Q: The target is a phosphopantetheine attachment site domain from Actinomycetes: MIDTSTGSTPQPAFDPAPRQPTAESLARWLVQHVAAYTRLSADAIDRTAPLTGYGLDSVAALSLCGDIEDEFDLAVEPTVAWDHPTVEALVAYLLDALGPRPETA

The starting binder is a nanobody, numbered sequentially along its chain: QVQLVESGGGLVQSGDSLRLSCTASGRTFSKLVLGWYRQAPGKRRELVADIFSSGSKYYADSVKGRFTISRDNTKDTVYLQMNSLKPEDTAVYYCNAEDIREQADYWGKGTQVTVSS

Predicted starting complex, target first:
């Protein structure tokens, strides 16, 4: 019954593309926070570009650290934005810090 | 565990408005990322909008300026206000709740929105 609840409306658990929604959610969250700290549009933030290129200073980097801990209940080093200097690198770091989840059967 | 129940879908005319609601139960609602996805026949499910616990919001380009997402943590409810509806908005709309810390997400059964020209 659960796996056939509507017949023509597939459940997300059968689509392998959505199994990484956490990575995309983290990327969107990070882009929005970096944009806010640097007073840029979110559209201006390239996920592969070094954050220092956007003028992210040490006060903003500490704020990012605190916001990560508050939003995700993760303890991160105050240097996290320097150690992982792009949105893409921060996403990878945060996924590893969250721990492994079954992504494929 | 989070259970999600959507409501507010239906058949409307082009240019009309609808408001979708999704009520969650079972976990601390305020810490979840809440979102609306849609899937038209023969297409992949796409993110329409989401809203983080911080209040940060995202909208797909196709709906910017027409749709508004909001959340009411006192009612454990997320809303999608859909204005200026177009036939291209016809889809099943799914509520999604994501627990980033647990790397888990939860889906409603979906609610049909049909926009006739």
């Amino acid at each position: 019954m659960i796996d056939t609840s509507t017949g023509s409306t597939p459940q997300p658990a059968f689509d392998p593309a959505p199994r990484q929604p956490t990575a995309e959610s983290l990327a969107r969250w990070l882009v929005q926070h970096v944009a806010a700290y640097t007073r840029l549009s979110a559209d201006a933030i390239d996920r592969t570009a070094p954050l220092t290129g956007y003028g992210l200073d040490s006060v903003a980097a500490l704020s990012l650290c605190g916001d990560i801990e508050d939003e995700f209940d993760l303890a991160v080093e105050p240097t996290v934005a320097w150690d992982h200097p792009t949105v893409e690198a921060l996403v990878a770091y945060l996924l590893d810090a969250l721990g492994p989840r079954p992504e494929t059967a | 565990q989070v259970q999600l129940v959507e409501s507010g879908g239906g058949l409307v005319q082009s240019g009309d408005s609808l408001r979708l609601s999704c009520t969650a139960s079972g976990r601390t609602f305020s810490k979840l990322v809440l979102g609306w996805y849609r899937q038209a026949p023969g297409k992949r499910r796409e993110l329409v909008a989401d809203i983080f616990s911080s209040g940060s919001k995202y909208y797909a380009d196709s709906v910017k300026g027409r749709f508004t997402i909001s959340r009411d943590n006192t009612k454990d409810t997320v809303y999608l206000q859909m204005n200026s509806l177009k036939p291209e908005d016809t889809a099943v709309y799914y509520c999604n709740a994501e627990d980033i810390r647990e790397q888990a997400d939860y889906w409603g059964k979906g609610t049909q929105v049909t926009v006739s020209s």

How does it sit?

A: All structures and binding effects here come from computation, not measurement. The nanobody lies against a mostly helical surface. In CDR2, D50 forms a salt bridge with target R28, which Y58 and framework L47 also touch. F52 rests on target S25 and W29, while S53 and the K57 backbone hydrogen-bond to target E71 and Q32, respectively. In CDR3, E98 hydrogen-bonds to target T22 and S25, I100 meets target T22 and F72, and E102 and Q103 reach the target's tail.

Q: Take D50T+S53T+R101L. D50 pairs with target R28, S53 bonds to target E71, and binder R101 grazes target F72 to L74 and L98. I claim this variant binds better. Agree?

A: Disagree; it is predicted to bind far worse, and no reliable pose emerges. Threonine cannot keep the salt bridge, a plausible cause, though the mutations are not separated.

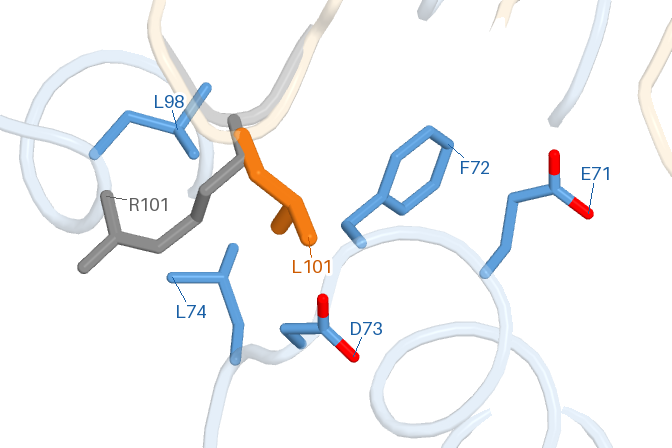
R101L near target F72, D73 and L98, with old side chains gray, new ones orange and target residues blue. The close-ups each come from a single predicted structure, whose polar contacts are dashed; the discussion ignores those that don't recur across predictions.

Q: F52 lies on target S25 and W29, and S54 brushes target W29, H33 and E71. Does F52S+S54W strengthen or weaken the complex?

A: It weakens the modelled complex greatly, leaving its placement uncertain. A large ring at 54 apparently cannot replace the one at 52, and may itself crowd the site.

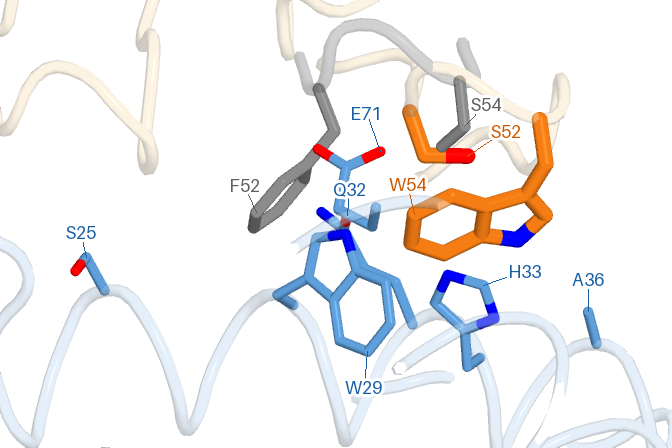
F52S and S54W near target S25, W29, H33 and E71.

Q: S54R+E102L changes that same lightly engaged serine and a glutamate salt-bridged to target R101. Does it hurt binding?

A: No, it is predicted to help, and becomes the working design. The pose shifts: R54 lies along target D70 and E71, hydrogen-bonding to both, and Q103 bonds to the target L95 backbone. L102 has no lasting contact. A positive side chain beside acidic residues probably offsets the lost salt bridge.

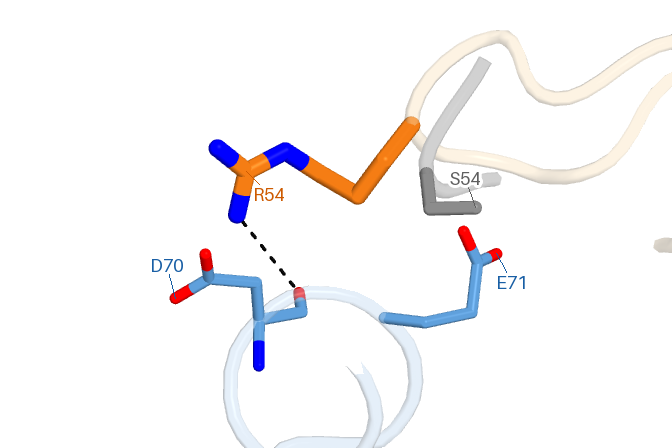
S54R beside target D70 and E71.

Q: S53 bonds to target E71, I100 touches target T22, L26 and F72, and D105 touches target P21. What is the net effect of S53A+I100V+D105E?

A: A computed gain, so all three carry forward. In a shifted pose, A53 holds target E71 through its backbone alone, V100 loses target L26, and E105 stays on target P21. These contacts do not explain the gain.

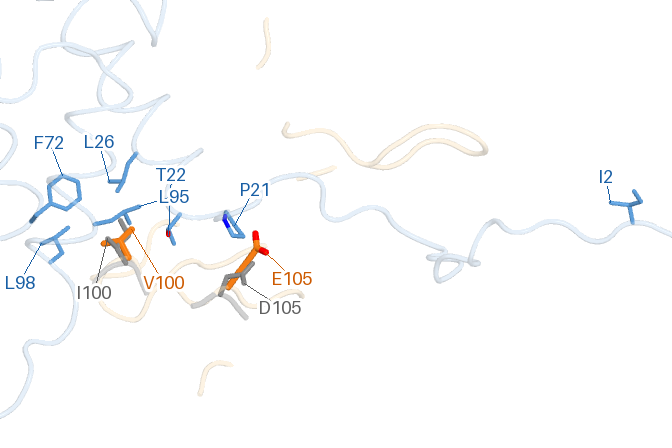
I100V and D105E near target P21, T22, L26 and F72.

Q: S56 skims target W29, Q32 and H33, and V100 touches target T22 and F72. Is S56T+V100I an improvement or a liability?

A: Neither; it is predicted to be about neutral and is not kept. T56 sits against target W29 and H33, I100 regains target L26, and K31 pairs with target D73, while E98 loses some contact with target T22. Added contacts need not mean a better design.

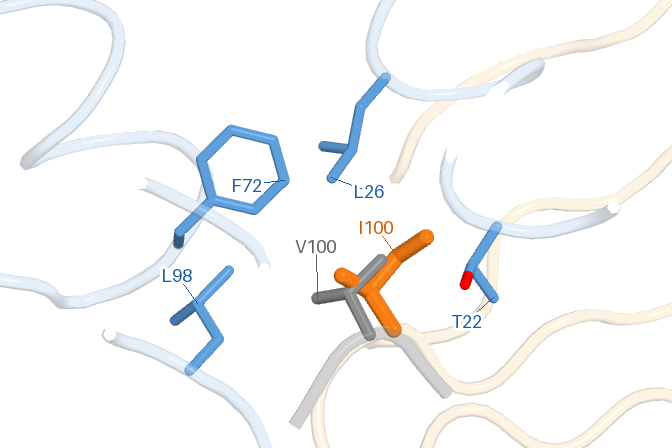
V100I among target T22, L26, F72 and L98.

Q: Consider F52L+R54K+R101Y+E105I. F52 spans target S25, W29, E71 and F72; R54 meets target D70 and E71; binder R101 meets target F72 and L98; E105 touches target P21. I say it beats the working design.

A: Disagree; predicted binding is worse. The pose moves and L52 loses target S25, although K54 gains a salt bridge to target D73, and Y101 and I105 keep the old contacts. Losing the ring at 52 may contribute.

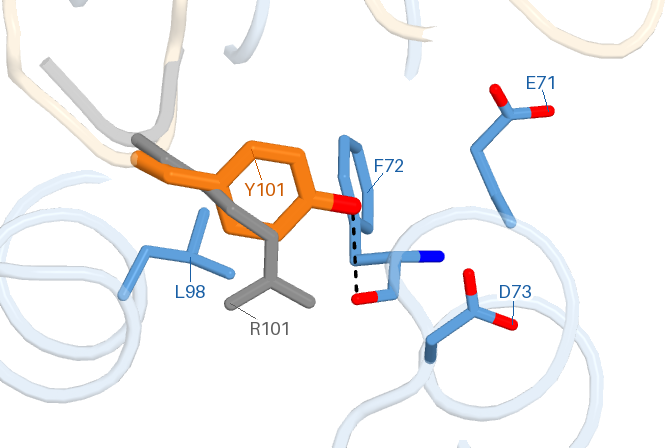
R101Y near target F72, D73 and L98.

Q: V33 has no stable contact, the K57 backbone bonds to target Q32, V100 touches target T22 and F72, and Q103 touches target L95. Does V33L+K57I+V100I+Q103R make the complex stronger or weaker?

A: Stronger in the prediction, and this becomes the working design. The binder resettles, with R103 bonding to the target G99 backbone and lying against target R101. L33 grazes target S25 and R28, I57 keeps the backbone bond, and I100 retains target F72. K31, S56 and E98 gain polar links to target D73, Q32 and T22, respectively, while binder R101 lets go of target L98. No single mutation can be credited.

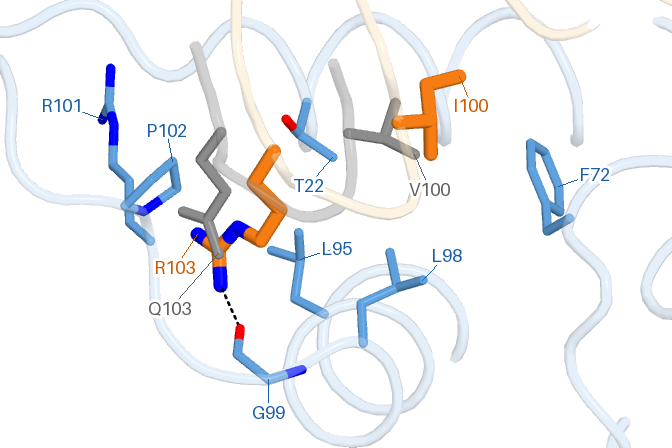
Q103R and V100I near target F72, G99 and R101.

Q: D50 and Y58 hold target R28, while R54 and binder R101 form salt bridges with target D70 and D73, respectively. Does D50F+R54I+Y58T+R101F hurt?

A: Yes, badly by the prediction, which finds no dependable arrangement. Hydrophobic side chains cannot pair with the target's charges and may instead cover them unfavorably.

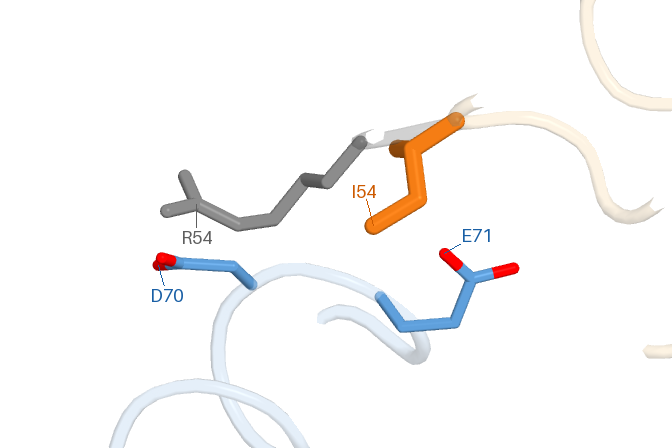
R54I beside target D70 and E71.

Q: I100 rests on target F72, and R103 engages target G99 and R101. What does I100E+R103V do overall?

A: It brings a large predicted loss. The binder shifts, E100 sits near the likewise negative target D73, and V103 touches target G99 and P100 without the hydrogen bond. S56 and E98 also lose bonds. Charge repulsion is a likely contributor.

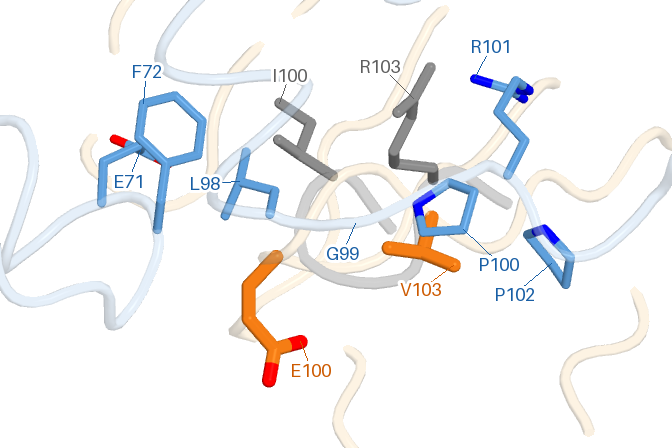
I100E and R103V near target F72, G99 and P100.

Q: The A53 backbone bonds to target E71, Y58 touches target R28, E98 bonds to target T22 and S25, and I100 touches target F72. Is A53Q+Y58R+E98A+I100T a help or a liability?

A: A severe liability in the model, with no trustworthy pose. Alanine cannot make the side-chain bonds of E98, and R58 might repel target R28.

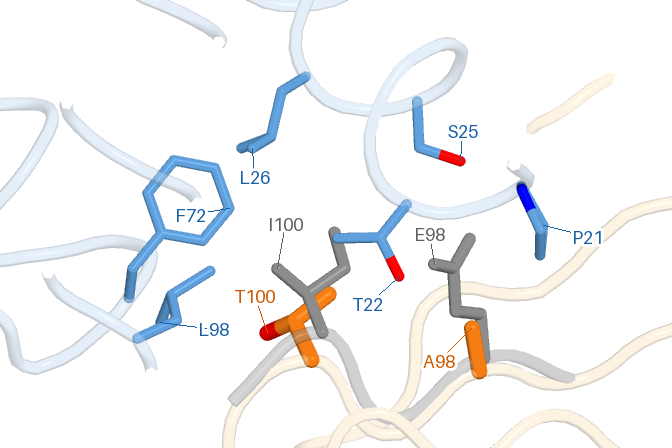
E98A and I100T near target T22, S25 and F72.

Q: D50N+F52I alters the partner of target R28 and the ring on target S25, W29 and E71. My claim is that it binds better.

A: Disagree; it is expected to bind far worse, and its position is unresolved. Asparagine keeps the size of aspartate without the charge, and isoleucine is greasy but not flat. Either difference could matter.

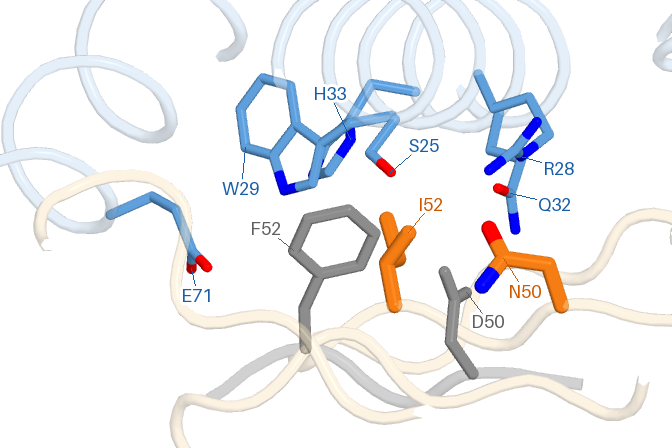
D50N and F52I near target S25, R28 and W29.

Q: F52 covers target S25, W29 and E71, and R103 bonds to the target G99 backbone. Does F52W+R103W strengthen or weaken things?

A: It weakens predicted binding sharply. W52 adds target F72, and W103 touches target L95 and G99 without the bond. The pose shifts, costing S56 and E98 hydrogen bonds, so the extra bulk may displace the binder.

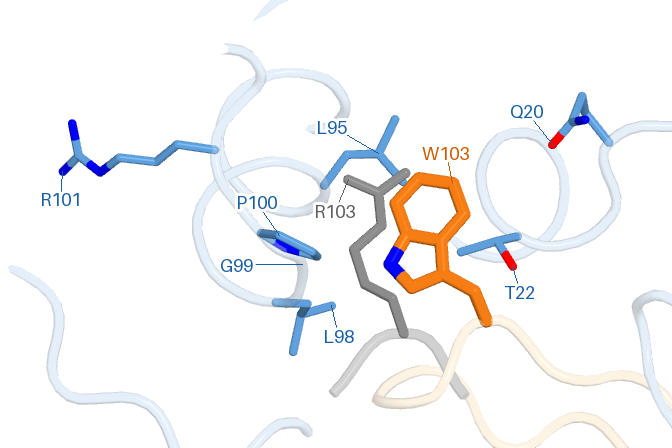
R103W near target L95, G99 and R101.

Q: Y58 touches target R28, E98 bonds to target T22 and S25, I100 meets target F72, and R103 holds target G99. Is Y58V+E98P+I100L+R103H harmful?

A: Yes, computed binding falls steeply. V58 still touches target R28, but P98 only grazes target T22, L100 leaves target F72, and H103 makes no hydrogen bond. The shifted pose also breaks the D50 salt bridge. Proline cannot replace the polar bonds of E98, which may let the binder slip.

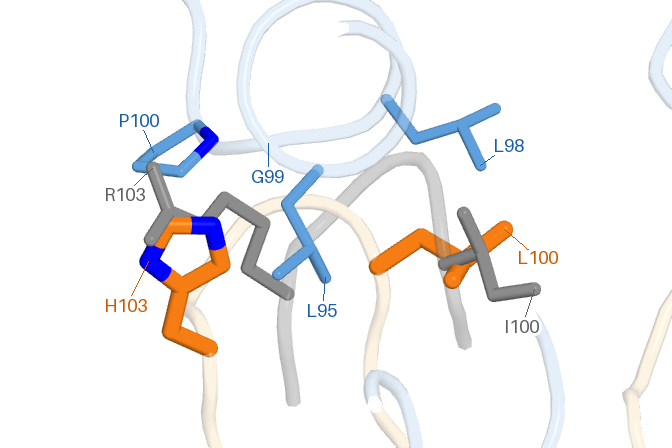
I100L and R103H near target L98, G99 and P100.

Q: R54 pairs with target D70, I100 touches target F72, and binder R101 pairs with target D73. What is the net result of R54H+I100Q+R101Y?

A: A large modelled loss. In the new pose, H54 bonds to target E71, Q100 bonds to target S25, and Y101 moves to target G99 and P100. Fresh hydrogen bonds seemingly cannot compensate for the lost charge pairing and nonpolar contact.

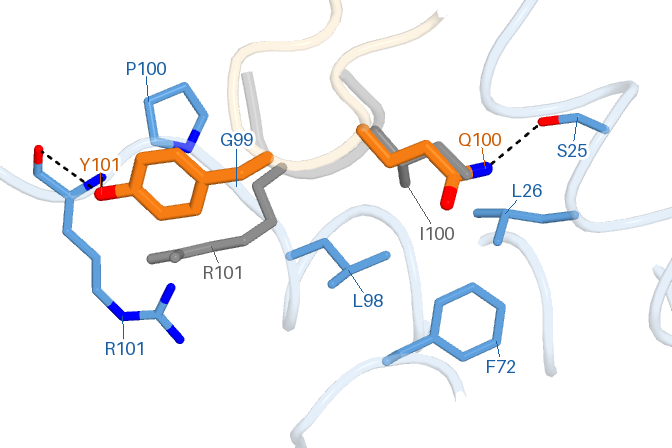
I100Q and R101Y near target S25, F72, G99 and P100.

Q: F52 lies on target S25, W29 and E71, Y58 meets target R28, L102 brushes target P102, and A104 has no persistent contact. Does F52R+Y58G+L102I+A104V improve binding or impair it?

A: It is predicted to impair it greatly, with no credible pose. Removing the CDR2 rings probably strips away support against the target helix.

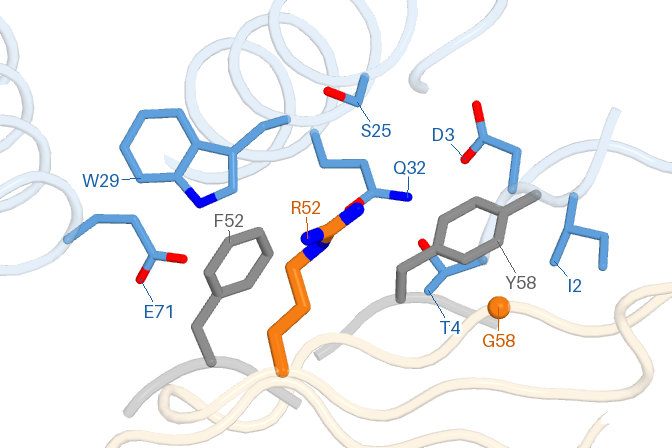
F52R and Y58G near target S25, W29 and Q32.

Q: F52Y+D99N changes that ring on target S25, W29 and E71, plus an aspartate with no regular contact. I claim it binds better.

A: Agree, it is predicted to, and both mutations are kept. Y52 stays against target W29 and E71 and hydrogen-bonds to the backbone of target S25 and W29. I100 gains target S25, while N99 remains unengaged. Adding a hydroxyl to the same ring is the likely benefit, though D99N may contribute.

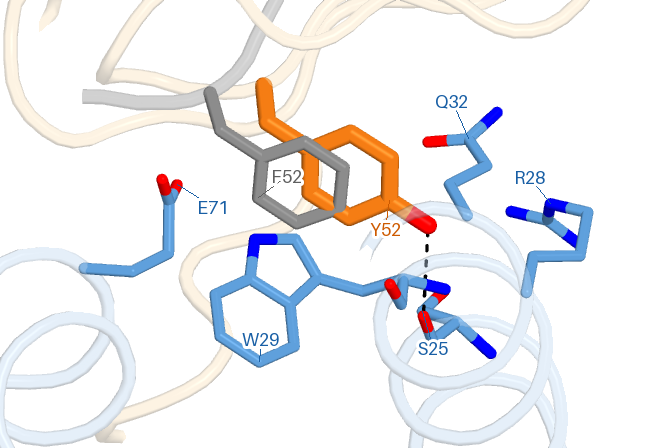
F52Y near target S25, W29 and E71.

Q: R103 touches target T22, L98 and R101 and bonds to target G99. E105 touches target P21 and pairs with target R19. Does R103Q+E105D tighten or loosen the complex?

A: It loosens it, by the prediction. The pose shifts; Q103 bonds to the backbone of target L95 and G99 but loses target L98, and I100 loses target S25. D105 hardly reaches target P21 and drops the salt bridge, suggesting that side-chain length matters here.

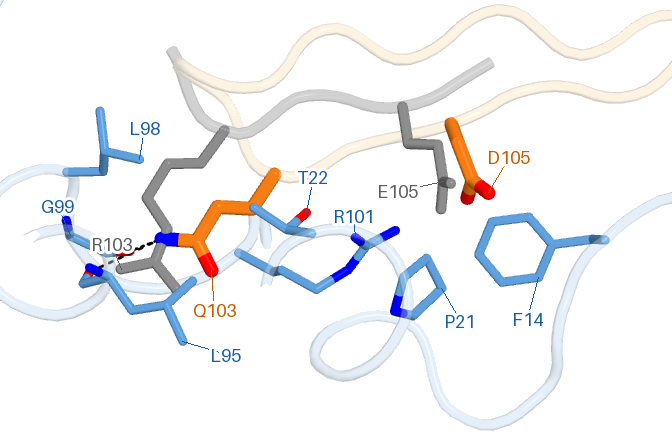
R103Q and E105D near target P21, T22, L95 and G99.

Q: Which design is best overall?

A: The one reached with F52Y+D99N, predicted to bind far better than the start, with a confidently modelled interface: QVQLVESGGGLVQSGDSLRLSCTASGRTFSKLLLGWYRQAPGKRRELVADIYARGSIYYADSVKGRFTISRDNTKDTVYLQMNSLKPEDTAVYYCNAENIRLRAEYWGKGTQVTVSS

It carries V33L+F52Y+S53A+S54R+K57I+D99N+E102L+Q103R+D105E, with isoleucine restored at 100.

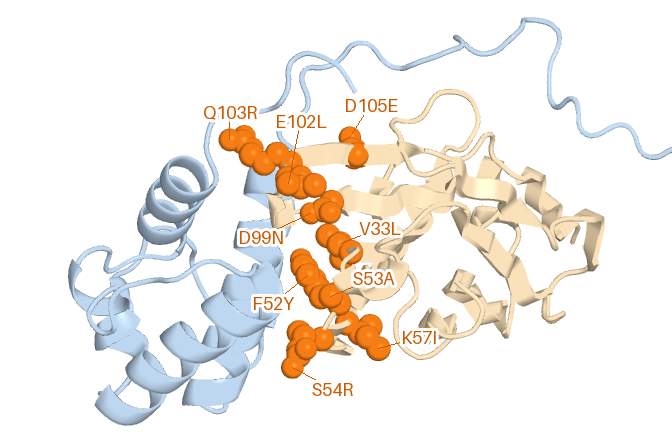
The final complex, with the target pale blue, the binder pale orange and side chains differing from the start as orange spheres.

Q: What does this target want from a binder?

A: The predictions favor a negative D50 facing target R28, with Y58 alongside, and a single aromatic ring at 52, preferably tyrosine, against target W29. They favor arginine at 54 and 101 by the acidic stretch from target D70 to D73, while binder positions 53 and 57 bond through their backbones.

In CDR3 they favor E98 for hydrogen bonds to target T22 and S25, isoleucine or valine at 100 against target F72, arginine at 103 for the target's tail, and glutamate at 105 to reach target R19.

They disfavor removing the charge at 50 or 98, replacing the ring at 52 with a nonaromatic side chain or tryptophan, and placing polar or acidic residues at 100. Because every variant combines mutations, these preferences remain inferences.